# Tuning a nanobody against a flatworm complex I subunit

The target is a region of an electron transport chain complex I subunit from Platyhelminthes: MQAFKKILKALYNRILKVVALMPEEAAYRKHTTAVVQSRLQAVSTIQDINKLEEAIDCGQIEEVIVQAQREYDLARSMLKYKPWEPLIEVAPPKQWKWPI

The starting nanobody, numbered sequentially along its chain: DVQLVESGGGLVQPGGSLRLSCAASGRTSSDDATGWFRQAPGKEREFVVAILGDIPMYDAVSLEGRFTISRDNAKNTVYLQINSLRPEDTAVYYCASDKEDGGDDVDDEKTYAYWGQGTLVTVSS

Backbone model:
């Protein structure tokens, strides 16, 4: 049970570090930072796994981990392609399910 | 206490591949993070990749997908597969394991309590 929290905290920290390398004004950085910081606080303060799942509201904790891993991969891809710059990159990878 | 022994380093041509092994002994847990770091001559040691549970945690800047980490729990061994080797990959590669309740920042050397001796990878034409 506690292993899930360690994995989520590590993934959320990885996402925050990646988005921090993006321009401060980038919409993706702003949105992702806000969502991830809120979830990181929940993981850090909520002890009961069922209440944690309710607070995050994205399914069971195992599914939340998969979503976090996919978002991390997306953030790394966006850092490489830099869709916030004036040049239009061809079909940057996106993960529309986060946070939807 | 955990003891870590790296192996698999050596001299290889550009474009080649190596598989590094990090064999762990002593008190180990699948909940511990295992990280790989490397230090090129004259440079500071840098994070390469870590694994926590079954989840790989790659460096923020892509290494072009050339590095793959895996774990064999039956052998208490973590592997680092390095493909398409380049001269800039020349370094001493260290594996490290965190302590219980560590692991928030897998790319921070201070997360890791146990370190191997290192294995040298040399990529030359």
């Amino acid at each position: 049970m506690q292993a899930f929290k360690k994995i989520l905290k590590a993934l959320y920290n990885r996402i925050l570090k990646v988005v921090a390398l993006m321009p401060e004004e980038a919409a993706y950085r702003k949105h992702t930072t806000a969502v991830v910081q809120s979830r990181l606080q929940a993981v850090s303060t909520i002890q009961d796994i069922n209440k944690l799942e309710e607070a995050i509201d994205c399914g069971q904790i195992e599914e939340v981990i998969v979503q976090a891993q996919r978002e991390y991969d997306l953030a790394r891809s966006m850092l490489k392609y830099k869709p916030w710059e004036p040049l239009i990159e061809v079909a940057p990878p996106k993960q529309w399910k986060w946070p939807i | 206490d955990v003891q870590l022994v790296e192996s698999g380093g050596g001299l290889v041509q550009p474009g080649g591949s190596l598989r590094l092994s990090c064999a762990a002994s002593g008190r180990t847990s699948s909940d511990d993070a295992t990280g790989w770091f490397r230090q090129a001559p004259g440079k500071e040691r840098e994070f390469v990749v870590a694994i926590l549970g079954d989840i790989p945690m790659y460096d923020a800047v892509s290494l072009e997908g050339r590095f793959t980490i895996s774990r064999d729990n039956a052998k208490n061994t973590v592997y680092l597969q390095i493909n398409s080797l380049r001269p800039e990959d020349t370094a001493v590669y260290y594996c490290a394991s965190d302590k219980e309740d560590g692991g928030d920042d897998v790319d921070d050397e201070k997360t890791y309590a146990y370190w191997g001796q290192g294995t040298l990878v040399t990529v030359s034409s």

All structures and outcomes here are computed predictions, judged at the interface rather than measured.

## Candidate 1

Effect of Leu52→Trp/Asp107→Trp on predicted target engagement: greatly reduced relative to the starting design. Originally, Leu52 in CDR2 rests against target Lys6 and Ile7, while Asp107 in CDR3 forms salt bridges with target Arg14 and Lys17. The variant has no reliable pose, perhaps because of added bulk or lost charge pairing. The starting design remains the running best.

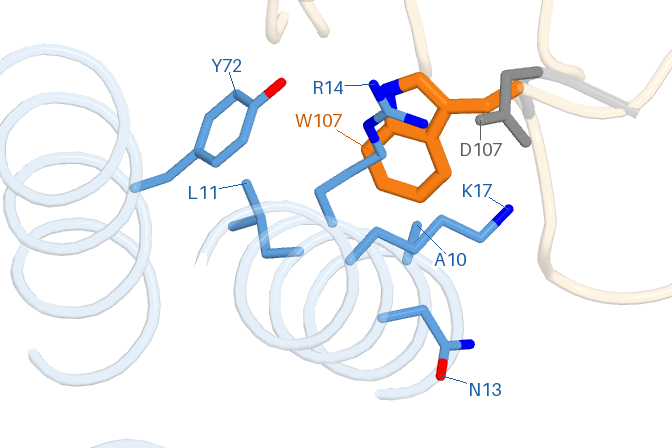
Asp107→Trp overlaid on the earlier pose near target Arg14 and Lys17, with the old side chain gray, the new one orange and target residues blue. Dashes in these pictures mark polar contacts in a single prediction; a bond that most other predictions lack is treated as absent in the text.

## Candidate 2

The Ile55→Pro/Asp107→Val variant is predicted to be a much weaker binder than the running best. Ile55 in CDR2 normally touches target Ile7 and Gln69, but now no dependable pose emerges. Proline may distort the loop, and valine cannot pair with the target's positive charges.

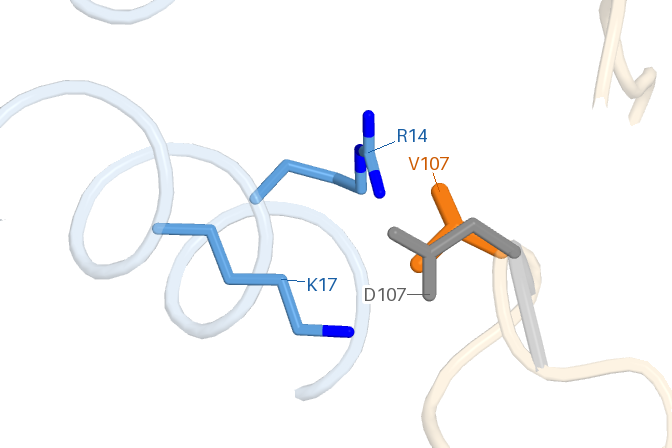
Asp107→Val overlaid on the earlier pose, beside target Arg14 and Lys17.

## Candidate 3

When Leu52→Phe/Asp105→Ile is introduced, predicted binding is weakened. Phe52 keeps leucine's partners, but Ile105 in CDR3 gives up a salt bridge to target Lys17 and only grazes target Asn13. The backbone hydrogen bond between binder Asp31 and target Lys6 also disappears, so the losses seem to go uncompensated.

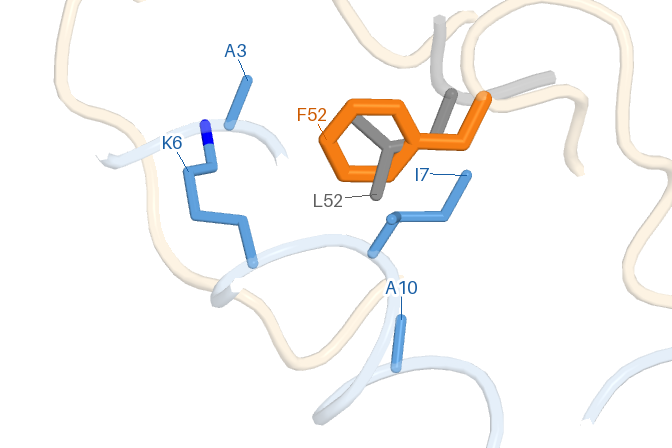
Leu52→Phe with target Ala3, Lys6, Ile7 and Ala10.

## Candidate 4

Consider Tyr58→Trp/Asp104→Thr. Relative to the running best, predicted affinity is raised. In CDR2, Trp58 retains backbone hydrogen bonds to target Arg14 and Tyr72 and adds packing against target Arg76. In CDR3, Thr104 still touches target Lys9 and hydrogen-bonds to Asn13, and now also meets Lys6 and Ala10. Binder Ile55 gains target Leu11.

Threonine offers both a hydroxyl and a methyl group, which plausibly suits this partly polar stretch of helix. Either change could be responsible, and both carry forward.

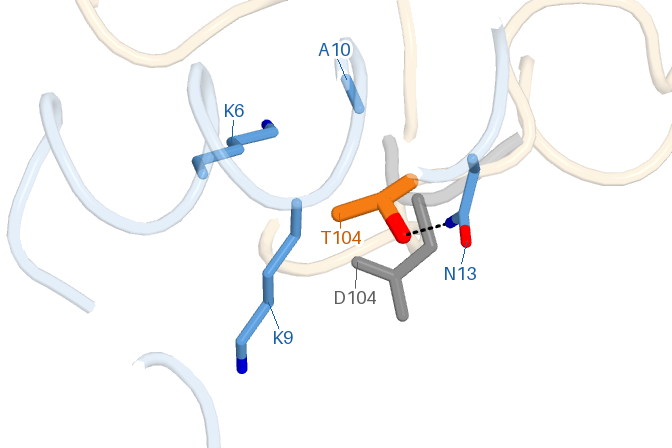
Asp104→Thr among target Lys6, Lys9, Ala10 and Asn13.

## Candidate 5

Effect of Ala33→Asp/Trp58→Asp on predicted engagement: sharply reduced. Asp33 in CDR1 turns a glancing contact with target Lys6 into a salt bridge. Asp58 keeps its backbone bonds, adds a hydrogen bond to target Tyr72 and swaps packing on Arg76 for a salt bridge.

Elsewhere, binder Ala60 and Val61 gain contacts, but Asp31 loses its bond to target Lys6, Leu52 leaves target Ile7 and Ala60 leaves target Val18. The new salt bridges may not repay these losses or the cost of stripping water from charged groups.

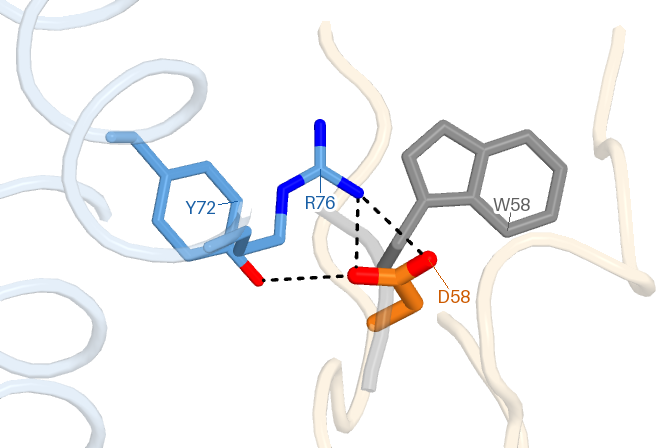
Trp58→Asp beside target Tyr72 and Arg76.

## Candidate 6

Built from the running best, Leu52→Ser/Val106→Pro is predicted to bind far more weakly, and its placement is uncertain. Serine removes the hydrophobic side chain lying against target Lys6 and Ile7. Val106 only brushes target Ala10 and Arg14, but proline there could bend CDR3 unfavorably.

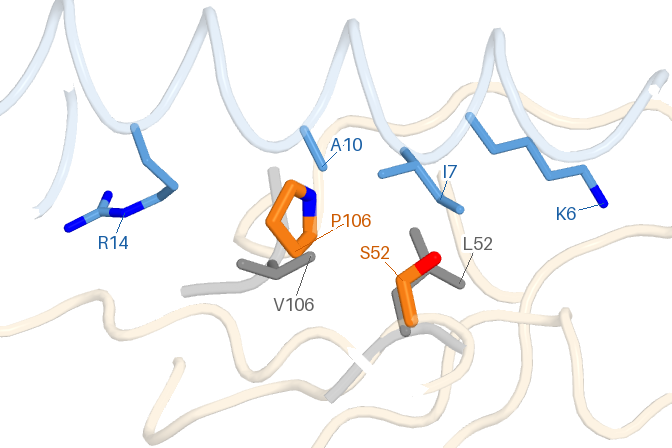
Leu52→Ser and Val106→Pro with target Lys6, Ile7, Ala10 and Arg14.

## Candidate 7

With Asp59→Gln/Asp105→Asn, modelled binding is greatly weakened. Asp59 in CDR2 had a backbone hydrogen bond to target Arg76, and Asp105 a salt bridge to target Lys17. Both negative charges are now gone, but without a trustworthy pose the loss cannot be traced to either.

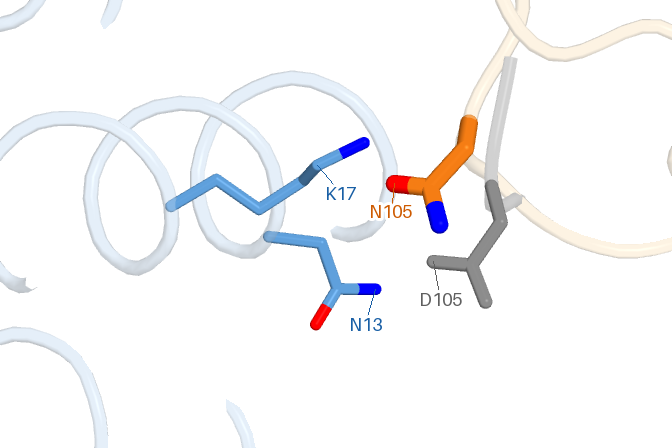
Asp105→Asn near target Asn13 and Lys17.

## Candidate 8

Consider Asp32→Asn/Asp105→Phe. Predicted affinity rises above that of the running best. Position 32 in CDR1 skims target Lys6 both before and after. Phe105 trades the salt bridge with target Lys17 for packing against Asn13. Binder Thr104 gains a backbone hydrogen bond to that asparagine, and Val106 settles against target Arg14.

The Lys17 bridge from position 105 is therefore dispensable here. A broad ring may cover the helix better than isoleucine did in candidate 3, although the accompanying changes differ. Both changes carry forward.

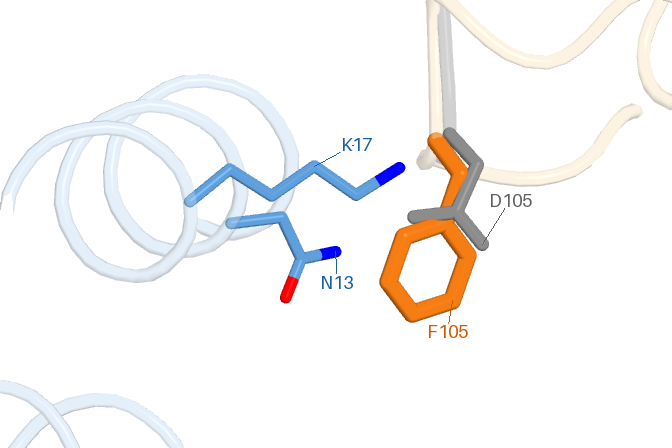
Asp105→Phe beside target Asn13 and Lys17.

## Candidate 9

Effect of Asp59→Ser/Phe105→Leu on predicted engagement: greatly reduced. Ser59 loses the backbone bond to target Arg76 and scarcely reaches Arg14. Leu105 still lies against target Asn13, but binder Thr104 loses its backbone bond there, and Asp107 stops packing on target Arg14. New contacts from binder Trp58 and Leu63 apparently fail to compensate.

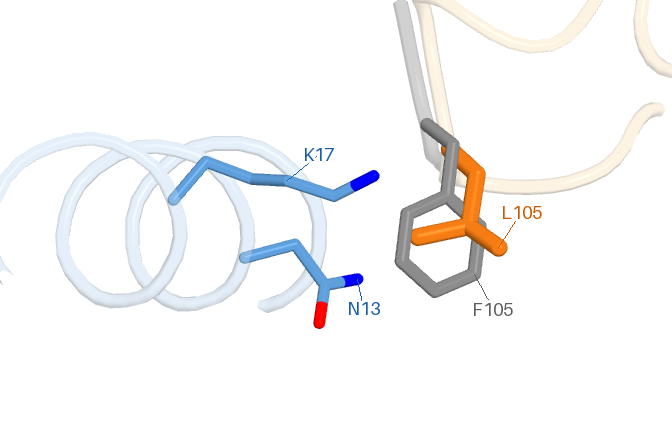
Phe105→Leu beside target Asn13 and Lys17.

## Candidate 10

The Asp59→Glu/Lys99→Ser variant is predicted to be much the weaker binder, and it adopts a different pose. Position 59 loses target Arg76, and position 99 in CDR3 loses its faint touch on target Lys6. Neither finds a lasting replacement. Glutamate preserves the charge, so charge alone at 59 does not secure the pose in this pairing.

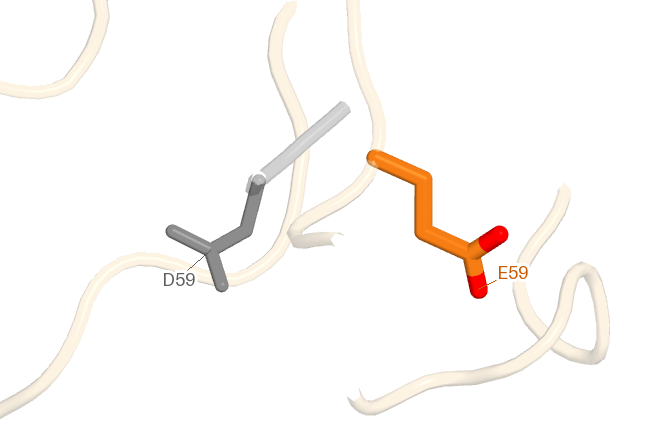
Asp59→Glu with the old binder overlaid on the new pose, and no target residue near enough to draw.

## Candidate 11

When Ile55→Leu/Thr104→Asn is introduced, predicted binding falls steeply. Leu55 keeps target Ile7 and Gln69 but loses Leu11. Thr104 had been touching target Met1, Lys6, Lys9 and Ala10, whereas Asn104 keeps only Lys9 and the backbone bond to Asn13, much like the original aspartate. Both changes remove branching next to the backbone, which may matter for a close fit.

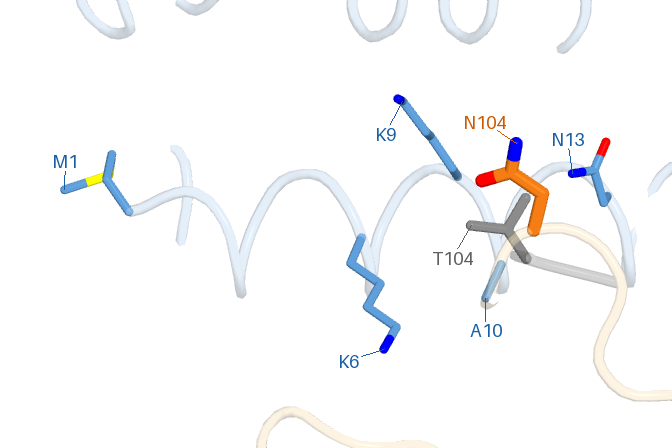
Thr104→Asn among target Met1, Lys6, Lys9, Ala10 and Asn13.

## Candidate 12

Consider Asp59→Asn/Gly102→Ala. Predicted affinity is lowered substantially, and no convincing pose remains. Asparagine resembles the aspartate bonded to target Arg76 in shape but lacks its charge. Gly102 in CDR3 hardly touches target Lys6, yet its flexibility may help the loop turn. Every replacement of Asp59 so far has fared badly, though always alongside another change.

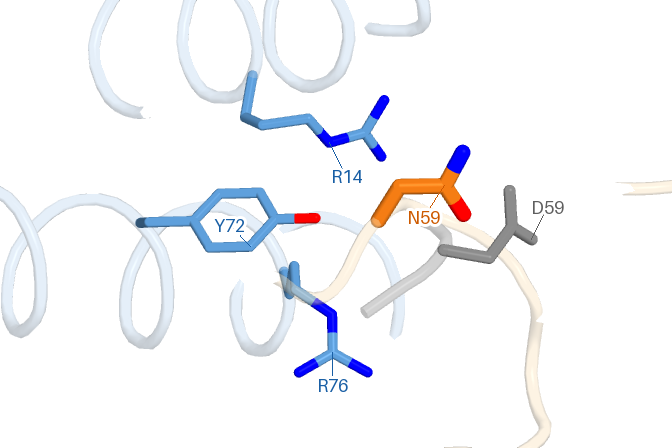
Asp59→Asn overlaid on the earlier pose, near target Arg14, Tyr72 and Arg76.

## Candidate 13

Effect of Asp54→Gly/Trp58→Tyr on predicted engagement: improved relative to the running best. Position 54 in CDR2 has no persistent target contact before or after. The restored Tyr58 keeps the backbone bonds to target Arg14 and Tyr72 and the packing on Arg76, so these do not require tryptophan.

Binder Asp31 gains target Ala3, while framework residues Ala60 and Leu63 gain target Lys17 and Leu79, respectively. Binder Val106 loses target Arg14, and Asp59 loses its bond to target Arg76, suggesting that any value of Asp59 lies beyond that bond. Glycine may let CDR2 settle differently, but the contacts do not establish this. Both changes carry forward.

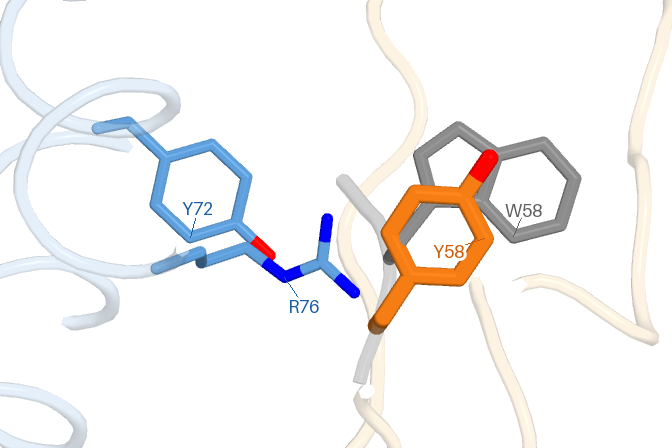
Trp58→Tyr beside target Tyr72 and Arg76.

## Candidate 14

Built from the running best, Asp107→Gly/Glu109→Ser is predicted to be the weaker binder. Gly107 gives up the salt bridges and packing with target Arg14 and Lys17, while position 109 has no stable contact either way. Binder Val106 regains target Arg14, but the contacts gained in candidate 13 vanish. Losing Asp107 is the likelier cause, consistent with candidates 1 and 2.

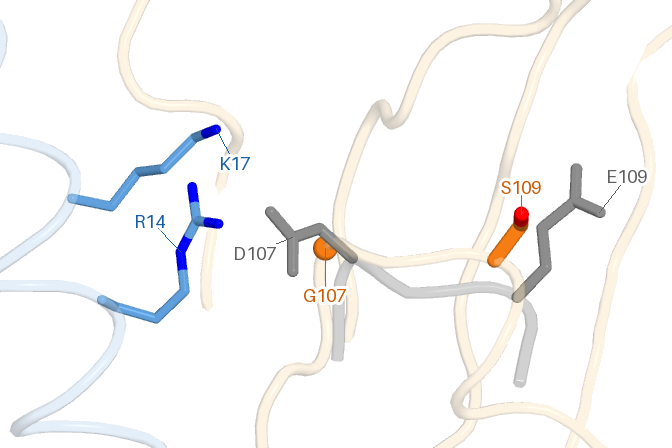
Asp107→Gly and Glu109→Ser with target Arg14 and Lys17.

## Candidate 15

With Ile55→Val/Met57→Leu, modelled binding is weakened. Val55 keeps isoleucine's current partners, target Leu11 and Gln69. Met57 in CDR2 spans target Ala10, Leu11 and Arg14, but leucine misses Ala10. Binder Asp31 also loses target Ala3, and Ala60 loses target Lys17. Methionine's longer, flexible chain may follow this helical surface better.

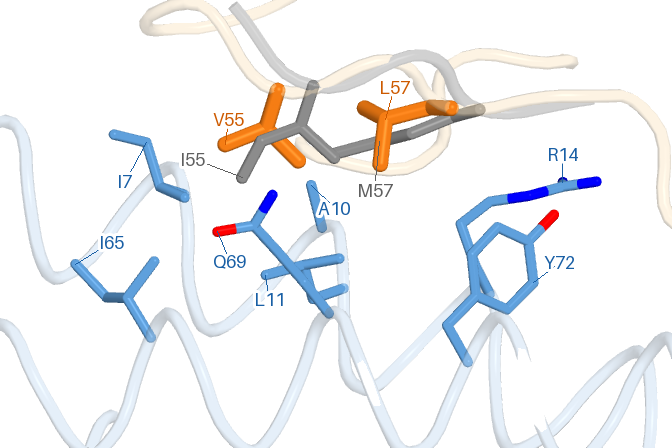
Met57→Leu and Ile55→Val with target Ile7, Ala10, Leu11, Arg14, Gln69 and Tyr72.

## Candidate 16

Consider Asp31→Tyr/Ala33→Val. Predicted affinity is essentially unchanged. Tyr31 in CDR1 keeps target Ala3 and the backbone bond to Lys6, and adds Ile7. Val33, like alanine, only grazes target Lys6. Binder Asp107 stops packing on target Lys17, perhaps offsetting the gain. The running best stays as it is.

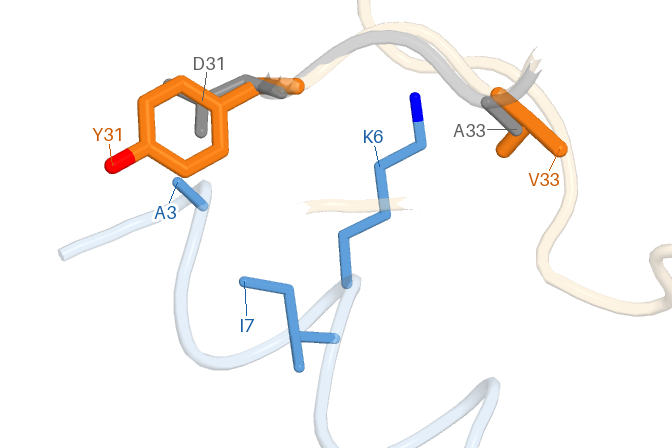
Asp31→Tyr and Ala33→Val with target Ala3, Lys6 and Ile7.

## Candidate 17

Effect of Tyr58→Lys/Gly103→Val on predicted engagement: greatly reduced, with no reliable pose. Lysine replaces a ring resting on target Arg76 with a positive charge that this arginine and Arg14 could repel. Valine may also constrain CDR3 at Gly103, which only skirted target Lys6.

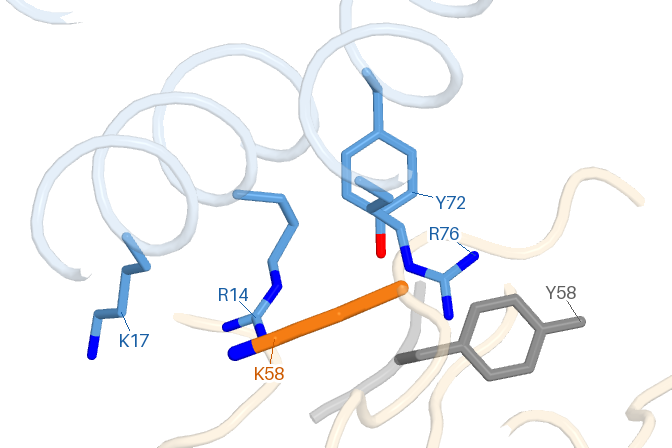
Tyr58→Lys overlaid on the earlier pose, near target Arg14, Lys17, Tyr72 and Arg76.

## What the target wants

The best design overall is candidate 13: DVQLVESGGGLVQPGGSLRLSCAASGRTSSDNATGWFRQAPGKEREFVVAILGGIPMYDAVSLEGRFTISRDNAKNTVYLQINSLRPEDTAVYYCASDKEDGGTFVDDEKTYAYWGQGTLVTVSS

It carries Asp32→Asn/Asp54→Gly/Asp104→Thr/Asp105→Phe and is predicted to bind far better than the start, with a confidently modelled interface.

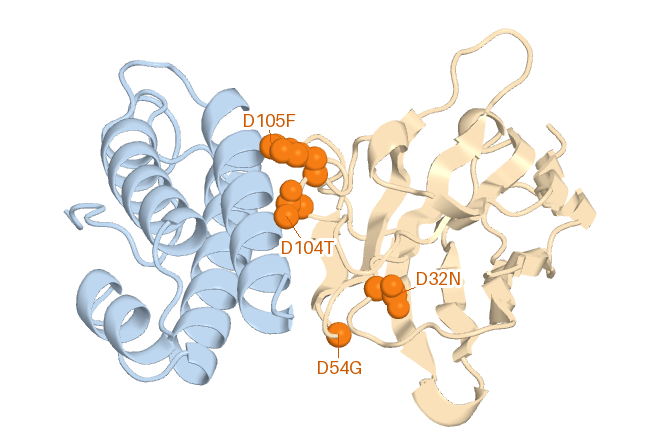
The final complex, with the target pale blue, the binder pale orange and side chains that differ from the start as orange spheres.

The predictions favor close packing along the target's basic helical surface, with selectively placed negative charges. Binder Asp107 pairs with target Arg14 and Lys17, and Asp98 with target Lys6, although Asp98 was never varied. Hydrophobic Leu52, Ile55 and Met57 cover target Lys6, Ile7, Ala10, Leu11 and Gln69, and an aromatic residue at binder position 58 lies against target Arg76. The binder's framework extends this surface through Ala60, Ser62 and Leu63.

In CDR3, the predictions favor small, branched threonine at 104, finally resting on target Met1 and Lys9, and phenylalanine at 105 against target Asn13. Binder position 31, which hydrogen-bonds through its backbone, appears more tolerant.

Because changes came in pairs, individual preferences remain inferences. The predictions argue against replacing Asp59 or Asp107, putting either charge at 58, introducing proline at 55 or 106, or enlarging Gly102 or Gly103. They also caution against adding an acidic residue simply because a target lysine or arginine is nearby.